# Substitutions in a minibinder against a Chloroflexota winged helix-turn-helix transcriptional regulator

Target sequence: MKEREYLLLEAIADDEMATQAGLASNLDIAVGSVNWYIKRLIGRGYLKATRMDRTRLRYNLTAEGMRALTQRATQYMKDSLSVYKQLRQDAVALLKEVEAKGITQVYLRDQDEAMDIMRLSCIESGITIEDKPSQWVIKHNGLSYRLSEHSPVKEKA

Starting binder sequence: SLEDPARTGIRLFDALVRQIRRIAREAEEDDDDDEDDRREIEEMIETGEEYRAPLLAFLAAAAR

Modelled complex:
Amino acid sequence: MKEREYLLLEAIADDEMATQAGLASNLDIAVGSVNWYIKRLIGRGYLKATRMDRTRLRYNLTAEGMRALTQRATQYMKDSLSVYKQLRQDAVALLKEVEAKGITQVYLRDQDEAMDIMRLSCIESGITIEDKPSQWVIKHNGLSYRLSEHSPVKEKA
Amino acid sequence: SLEDPARTGIRLFDALVRQIRRIAREAEEDDDDDEDDRREIEEMIETGEEYRAPLLAFLAAAAR
Repeated sequence: MKEREYLLLEAIADDEMATQAGLASNLDIAVGSVNWYIKRLIGRGYLKATRMDRTRLRYNLTAEGMRALTQRATQYMKDSLSVYKQLRQDAVALLKEVEAKGITQVYLRDQDEAMDIMRLSCIESGITIEDKPSQWVIKHNGLSYRLSEHSPVKEKA
Repeated sequence: SLEDPARTGIRLFDALVRQIRRIAREAEEDDDDDEDDRREIEEMIETGEEYRAPLLAFLAAAAR
């Protein structure tokens, strides 16, 4: 199922009273495109149409449509959790090196999710997190955590 | 950002759980053909909760 089709199913799940014009506005696409996707999703068994009156249809997710959206949401969470678990393992591994060097205080340079995980790991290991750099700095380059020695000489020109 | 996919997954999952449970409450019970599907979807929700809980814990780690 394509990304746009998932977004349409999600929008219908949020509001069963949504019109095709409302869906088109919400997704920022042409109404003809919404009509095309709805027909495809009905043909594949993800949606059904119920007549409300002479001029209006209402769309509901089938069990298959709900299954598809649930699976997609779970996959997002599963993939994200896998990344966080890897960061956790990498943080623990770096902190073993930190401890082996006799280091008890570090500065965490960045303010991102990788440093958030390192902060948790430092607290659990009893390593103090400094308010500003003094000797040892940890950063994450998108692949791995790195430990480096801070050089105050460059900052005092 | 690592947080954007995680928050998207959690928001999507929570919205779907609300809609699925609303639909289940509004449907008159005893549609036998739908009961197996309903049960399977509830099991998928339980599986999703197993990922949601530790993911929330990781996201909360940055909260002070």

All structures and effects described here were computed, and none has been confirmed by experiment.

## Candidate 1: G9A+A15Q

In the binder's first helix, Gly9 grazed target Ala73, Tyr76 and Met77, and Ala15 grazed target Asp14. Replacing them with alanine and glutamine was predicted to be neutral, so the starting design remained the running best. Ala9 packed against Tyr76 and Met77, while Gln15 still only brushed Asp14. Contacts lost from the binder's N-terminal loop may have offset the added packing.

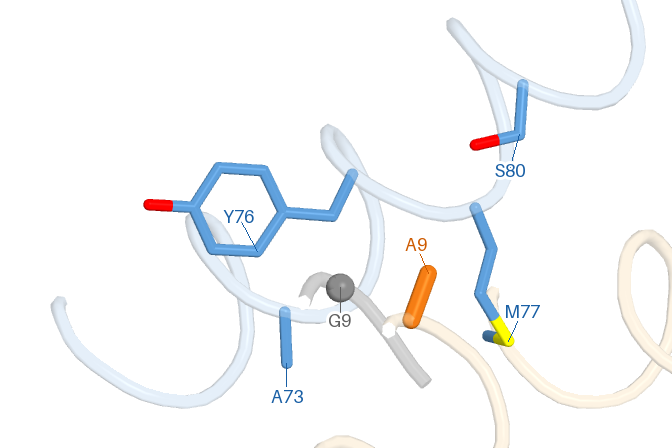
G9A near target Ala73, Tyr76, Met77 and Ser80, with the old side chain in gray, the new in orange and target residues in blue. Only one of the repeated predictions is pictured each time, with dashes for its possible hydrogen bonds; the text goes by what most predictions agree on, which may be fewer bonds.

## Candidate 2: F58W

Phe58, in the binder's second helix, lay against target Leu81, Tyr84, Lys85, Arg88 and Ile117. Tryptophan left predicted affinity essentially unchanged and was not kept. The larger ring retained only Tyr84, but a new salt bridge between binder Arg11 and target Glu10 may have compensated.

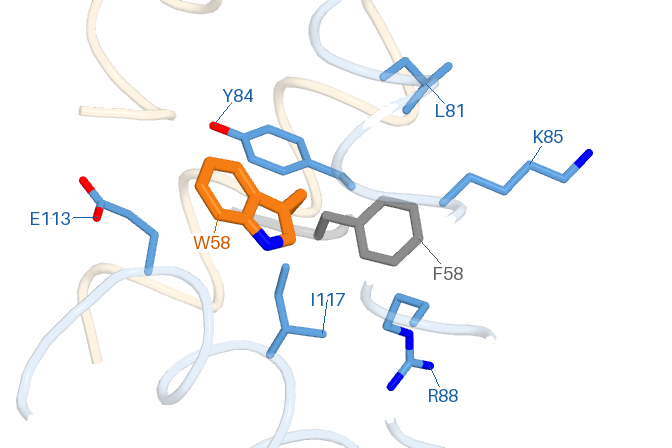
F58W with target Leu81, Tyr84, Lys85, Arg88, Glu113 and Ile117.

## Candidate 3: R22F

Binder Arg22, in the first helix, formed a salt bridge with target Glu16. With phenylalanine there, the modelled interaction was about as strong, and the running best stood. The ring packed on target Glu16 and Arg58, while binder Arg11 and Arg18 paired with target Glu10 and Asp14, plausibly making up for the lost bridge.

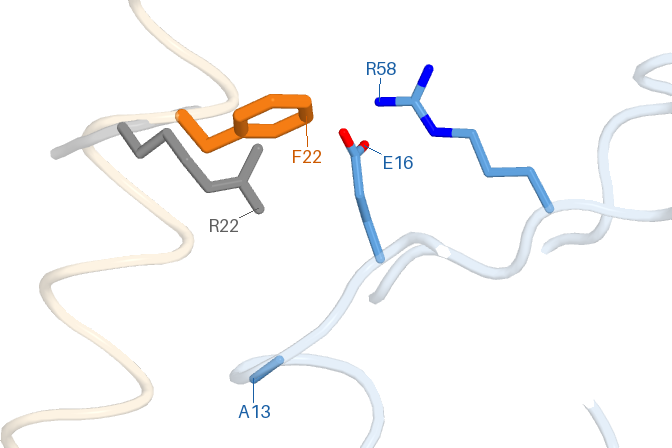
R22F with target Ala13, Glu16 and Arg58.

## Candidate 4: Q19K

Gln19, in the binder's first helix, rested on target Ala13. Lysine produced a large predicted gain, and this candidate became the running best. Lys19 formed salt bridges with target Glu10 and Asp14, suggesting that a flexible, positive side chain suited this acidic patch better than a neutral amide. The binder's N-terminal loop also rearranged, with Asp4 now hydrogen-bonding to the backbone of target Glu113.

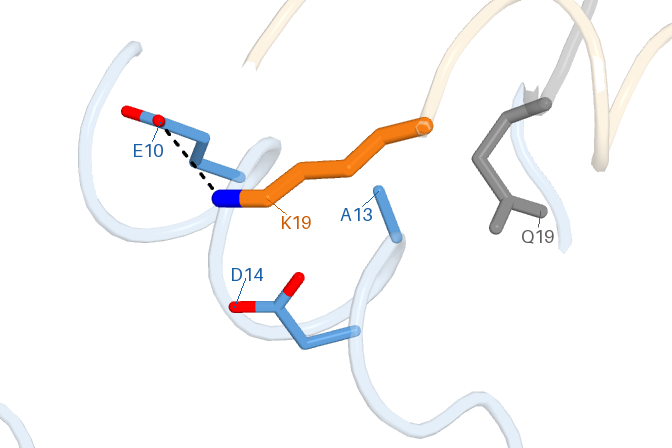
Q19K with target Glu10, Ala13 and Asp14.

## Candidate 5: L2A

In the running best, Leu2 of the binder's N-terminal loop packed against target Leu87 and His140. Shortening it to alanine was predicted to diminish binding sharply, and leucine was retained. Ala2 made no stable contact, the binder shifted, and its Asp4 and Pro5 lost hydrogen bonds to target Glu113 and Ser80, respectively. The longer hydrophobic side chain probably helped hold the loop in place.

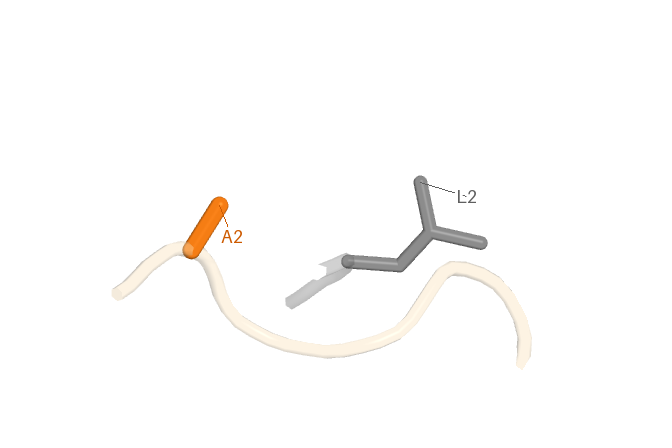
L2A, with the previous binder overlaid on the new pose and no target residue near enough to show.

## Candidate 6: E3R+R52K

Binder Glu3, in the N-terminal loop, had no persistent target contact, and Arg52, in the second helix, packed on target Met77. Changing them to arginine and lysine was predicted to boost binding, and both joined Q19K in the running best. Arg3 formed salt bridges with target Asp110 and Asp112, packed on Asp112 and Gly142, and made backbone-to-backbone hydrogen bonds with Glu113 and Ala114. Lys52 kept the Met77 contact. Charge reversal beside an acidic target loop was the likelier explanation, although neither substitution was tested alone.

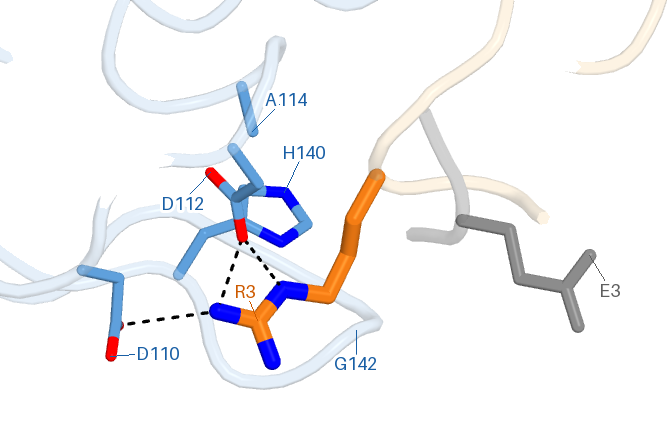
E3R with target Asp110, Asp112, Ala114, His140 and Gly142, the previous binder overlaid on the new pose.

## Candidate 7: F13W

Phe13, in the binder's first helix, sat against target Ala73, Thr74 and Met77. Predicted affinity decreased with tryptophan, which was discarded. Trp13 touched the same residues, but binder Arg3 lost its salt bridge to target Asp110. The bulkier ring may have nudged the helix, though the local contacts did not explain the loss.

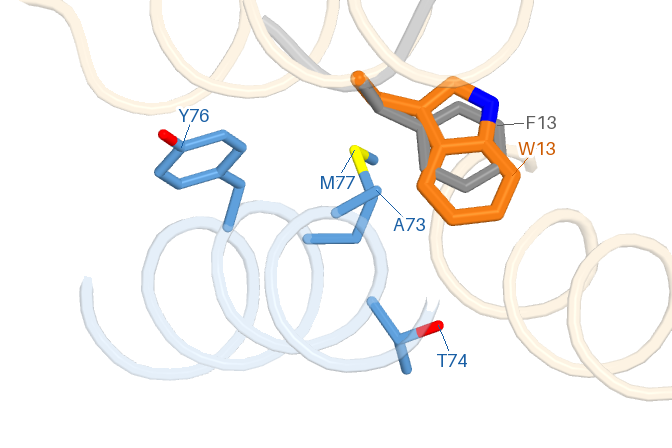
F13W with target Ala73, Thr74, Tyr76 and Met77.

## Candidate 8: D4E

Asp4, in the binder's N-terminal loop, packed on target Glu113 and hydrogen-bonded to its backbone despite their like charges. Lengthening it to glutamate was predicted to be strongly deleterious, so aspartate stayed. Glu4 found no lasting partner, the binder moved, and its Arg3 lost the bridges to target Asp110 and Asp112. Since the charge was unchanged, the backbone hydrogen bond probably depended on aspartate's shorter reach.

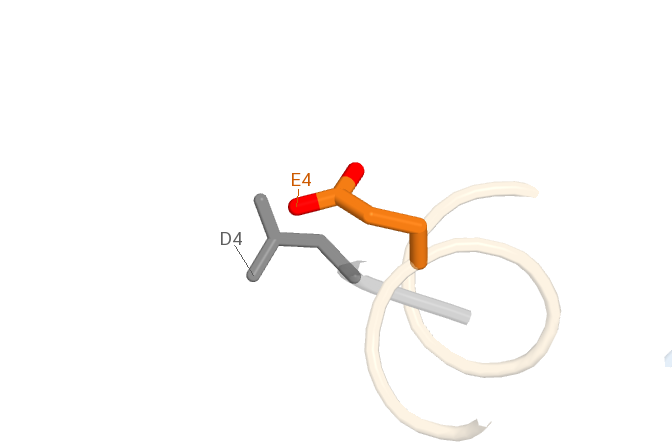
D4E, with the previous binder superimposed on the new pose and no target residue within range.

## Candidate 9: L2A+P5I

Binder Leu2 now only skimmed target Val83, Leu87 and Gly142. Pro5, at the start of the first helix, packed on target Ser80, Val83, Tyr84, Leu87 and Glu113, with a backbone hydrogen bond to Ser80. Alanine and isoleucine at these positions gave a large predicted loss, and neither was adopted.

Ile5 packed on target Tyr76 instead, Ala2 contacted Ser80, Val83 and Glu113, and binder Arg3 traded target Asp110 and Asp112 for Asp116. Proline's compact, rigid ring may have seated the helix, but L2A alone had already given a predicted loss, so P5I could not be singled out.

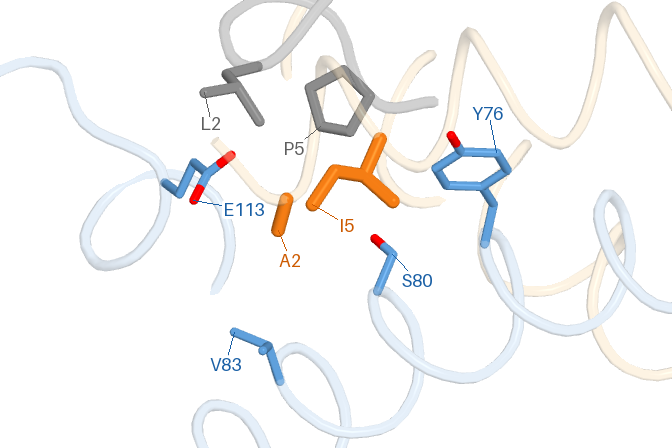
L2A+P5I with target Tyr76, Ser80, Val83 and Glu113, the previous binder overlaid on the new pose.

## Candidate 10: F58I

In the running best, Phe58 of the binder's second helix contacted target Tyr84, Glu113, Asp116, Ile117 and Leu120. The modelled interaction became much weaker with isoleucine, and phenylalanine was kept. Ile58 reached only Tyr84, and binder Arg3 lost target Asp110. Tryptophan had also retained only Tyr84 yet was predicted to be neutral, so aromatic bulk may have mattered, although the two were tested in different backgrounds.

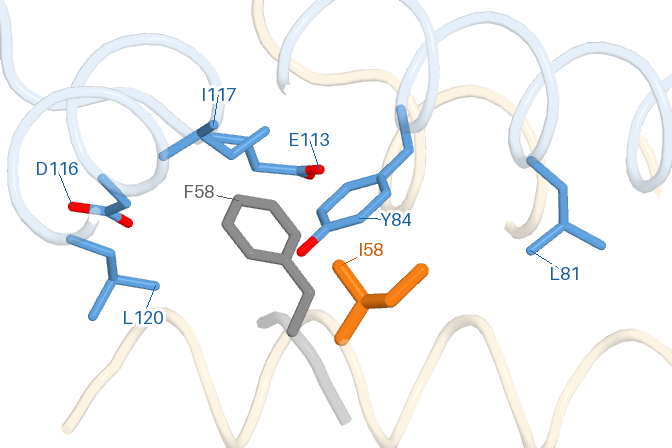
F58I with target Leu81, Tyr84, Glu113, Asp116, Ile117 and Leu120.

## Candidate 11: D34E

Asp34, in the binder's second helix, made no consistent contact with the target. Glutamate caused a steep decrease in predicted affinity and was not carried forward. Glu34 likewise had no steady partner, yet distant contacts disappeared, including those of binder Arg3 with target Asp110 and Ala114. Nothing at the substituted site accounted for this result.

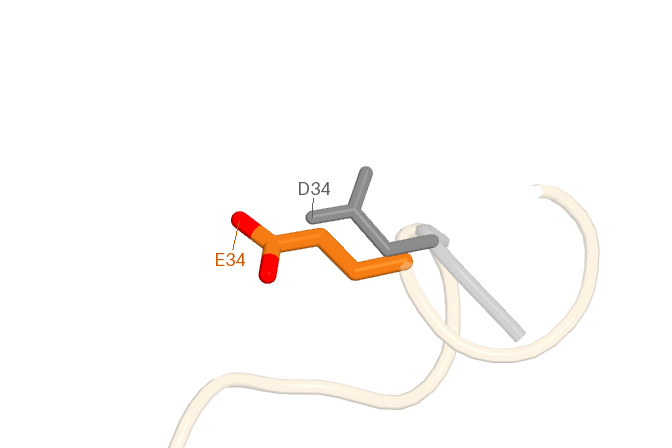
D34E, with no target residue close enough to appear.

## Candidate 12: A6G

Binder Ala6, early in the first helix, hydrogen-bonded through its backbone to target Glu113. Glycine was predicted to diminish binding, leaving the running best unchanged. The hydrogen bond survived, but binder Arg3 lost its salt bridges and Pro5 no longer packed on target Ser80. Glycine's flexibility may have loosened the turn that positioned these residues.

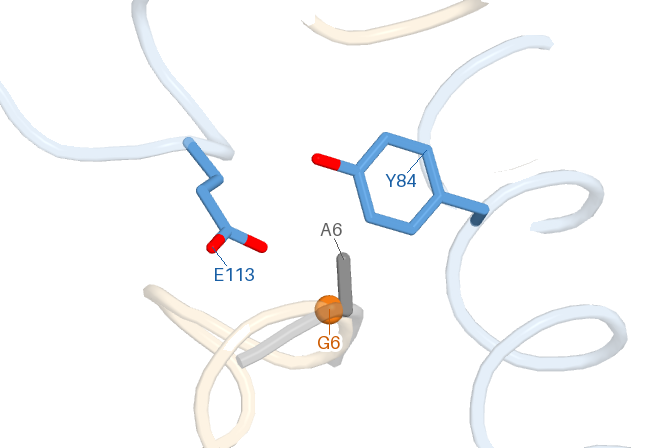
A6G with target Tyr84 and Glu113.

## Candidate 13: I20N+I41V

Ile20, in the binder's first helix, packed on target Leu69 and Thr70, and Ile41, in the second, on target Met66. Substituting asparagine and valine brought a large predicted loss, and both isoleucines were retained. Asn20 merely grazed Met66, Val41 still packed on it, and the binder shifted. A polar amide probably suited this largely nonpolar surface poorly, but the two effects were not separated.

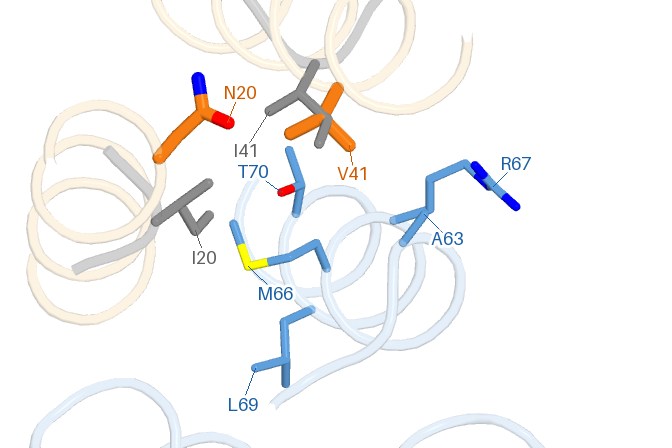
I20N+I41V with target Ala63, Met66, Arg67, Leu69 and Thr70.

## Candidate 14: Y51I

Tyr51, in the binder's second helix, spanned target Thr74, Met77, Lys78 and Leu81. Isoleucine was predicted to be highly deleterious and was dropped. Ile51 kept only Met77 and Lys78, the binder changed position, and its Arg3 lost target Asp110 and Asp112. The broad ring had probably covered successive turns of the target helix in a way that a short, branched side chain could not.

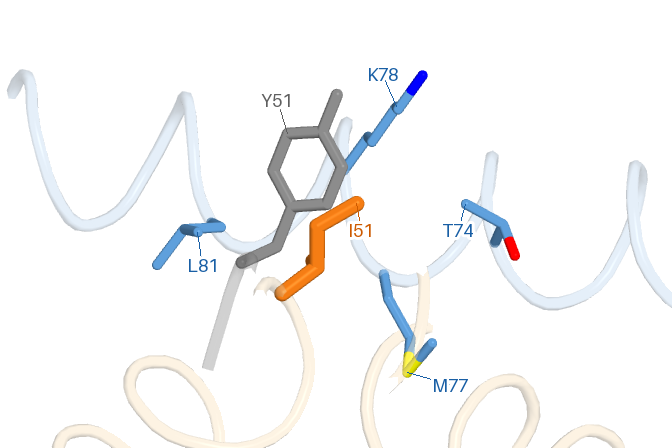
Y51I with target Thr74, Met77, Lys78 and Leu81.

## Candidate 15: L2A+R7E

Binder Leu2 lightly touched target Val83, Leu87 and Gly142, while Arg7, in the first helix, engaged target Glu113 through a salt bridge, packing and a backbone hydrogen bond. With alanine and glutamate in their places, predicted affinity fell markedly, and the running best stood. Neither new residue held a target contact, and the binder was displaced. Repulsion between Glu7 and Glu113 was a plausible cause, but L2A again confounded the comparison.

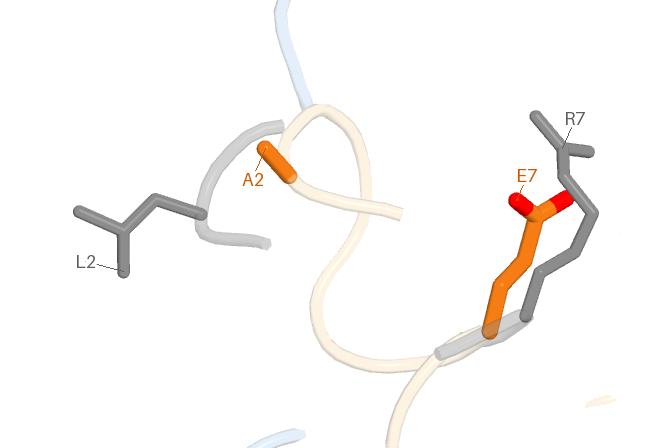
L2A+R7E, with the previous binder overlaid on the new pose and no target residue near enough to draw.

## Candidate 16: A24G

Ala24, in the binder's first helix, made only glancing contact with target Met66. Glycine had no appreciable effect on predicted binding and was not adopted. Gly24 still grazed Met66, and nearby packing changed modestly, suggesting that the methyl group contributed little.

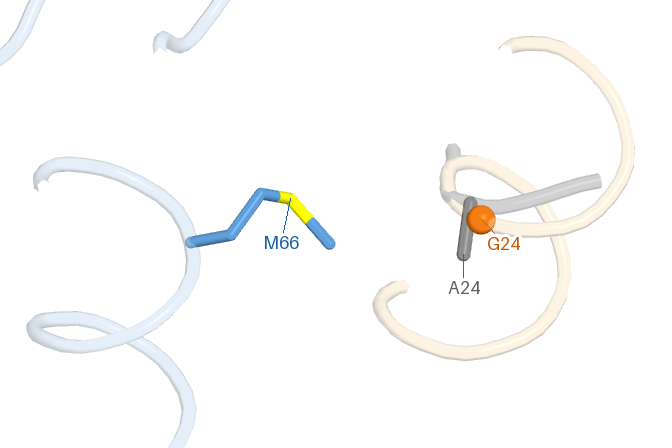
A24G with target Met66.

## Final design: E3R+Q19K+R52K

Candidate 6 was the best overall, with a large predicted gain over the starting design and a confidently modelled interface.

Final binder sequence: SLRDPARTGIRLFDALVRKIRRIAREAEEDDDDDEDDRREIEEMIETGEEYKAPLLAFLAAAAR

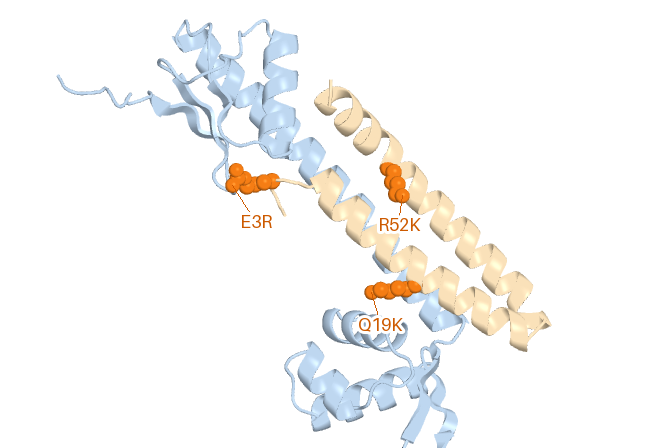
The final complex, with the target in pale blue, the binder in pale orange and side chains differing from the start as orange spheres.

## What the predictions favored

The predictions favored positive binder side chains facing the target's acidic patches. Lys19, pairing with target Glu10 and Asp14, gave the clearest gain. Arg3 at target Asp110 and Asp112 and Arg7 at target Glu113 fitted the same pattern, though neither was tested alone. The bridge from Arg3 to Asp110 was absent from every later candidate with a predicted loss, whether as cause or symptom.

Between these patches, the models favored hydrophobic and aromatic packing along the target helix running from Met66 to Tyr84. Binder Phe13 and Tyr51 lay against target Thr74 and Met77, Phe58 reached from target Tyr84 to Ile117 and Leu120, and Ile20 and Ile41 covered the end near Met66. The binder's N-terminus appeared to need precise geometry, with leucine at position 2, the short aspartate at 4, alanine at 6 and probably proline at 5.

Changes to avoid, according to the predictions, were isoleucine in place of Tyr51 or Phe58, tryptophan at 13, shortening Leu2, lengthening Asp4, glycine at 6 and, for unexplained reasons, glutamate at 34. A polar residue at 20 and an acidic one at 7 were suspect, but appeared only in combinations. Binder positions 9, 15, 22 and 24 tolerated the substitutions tried without a predicted benefit.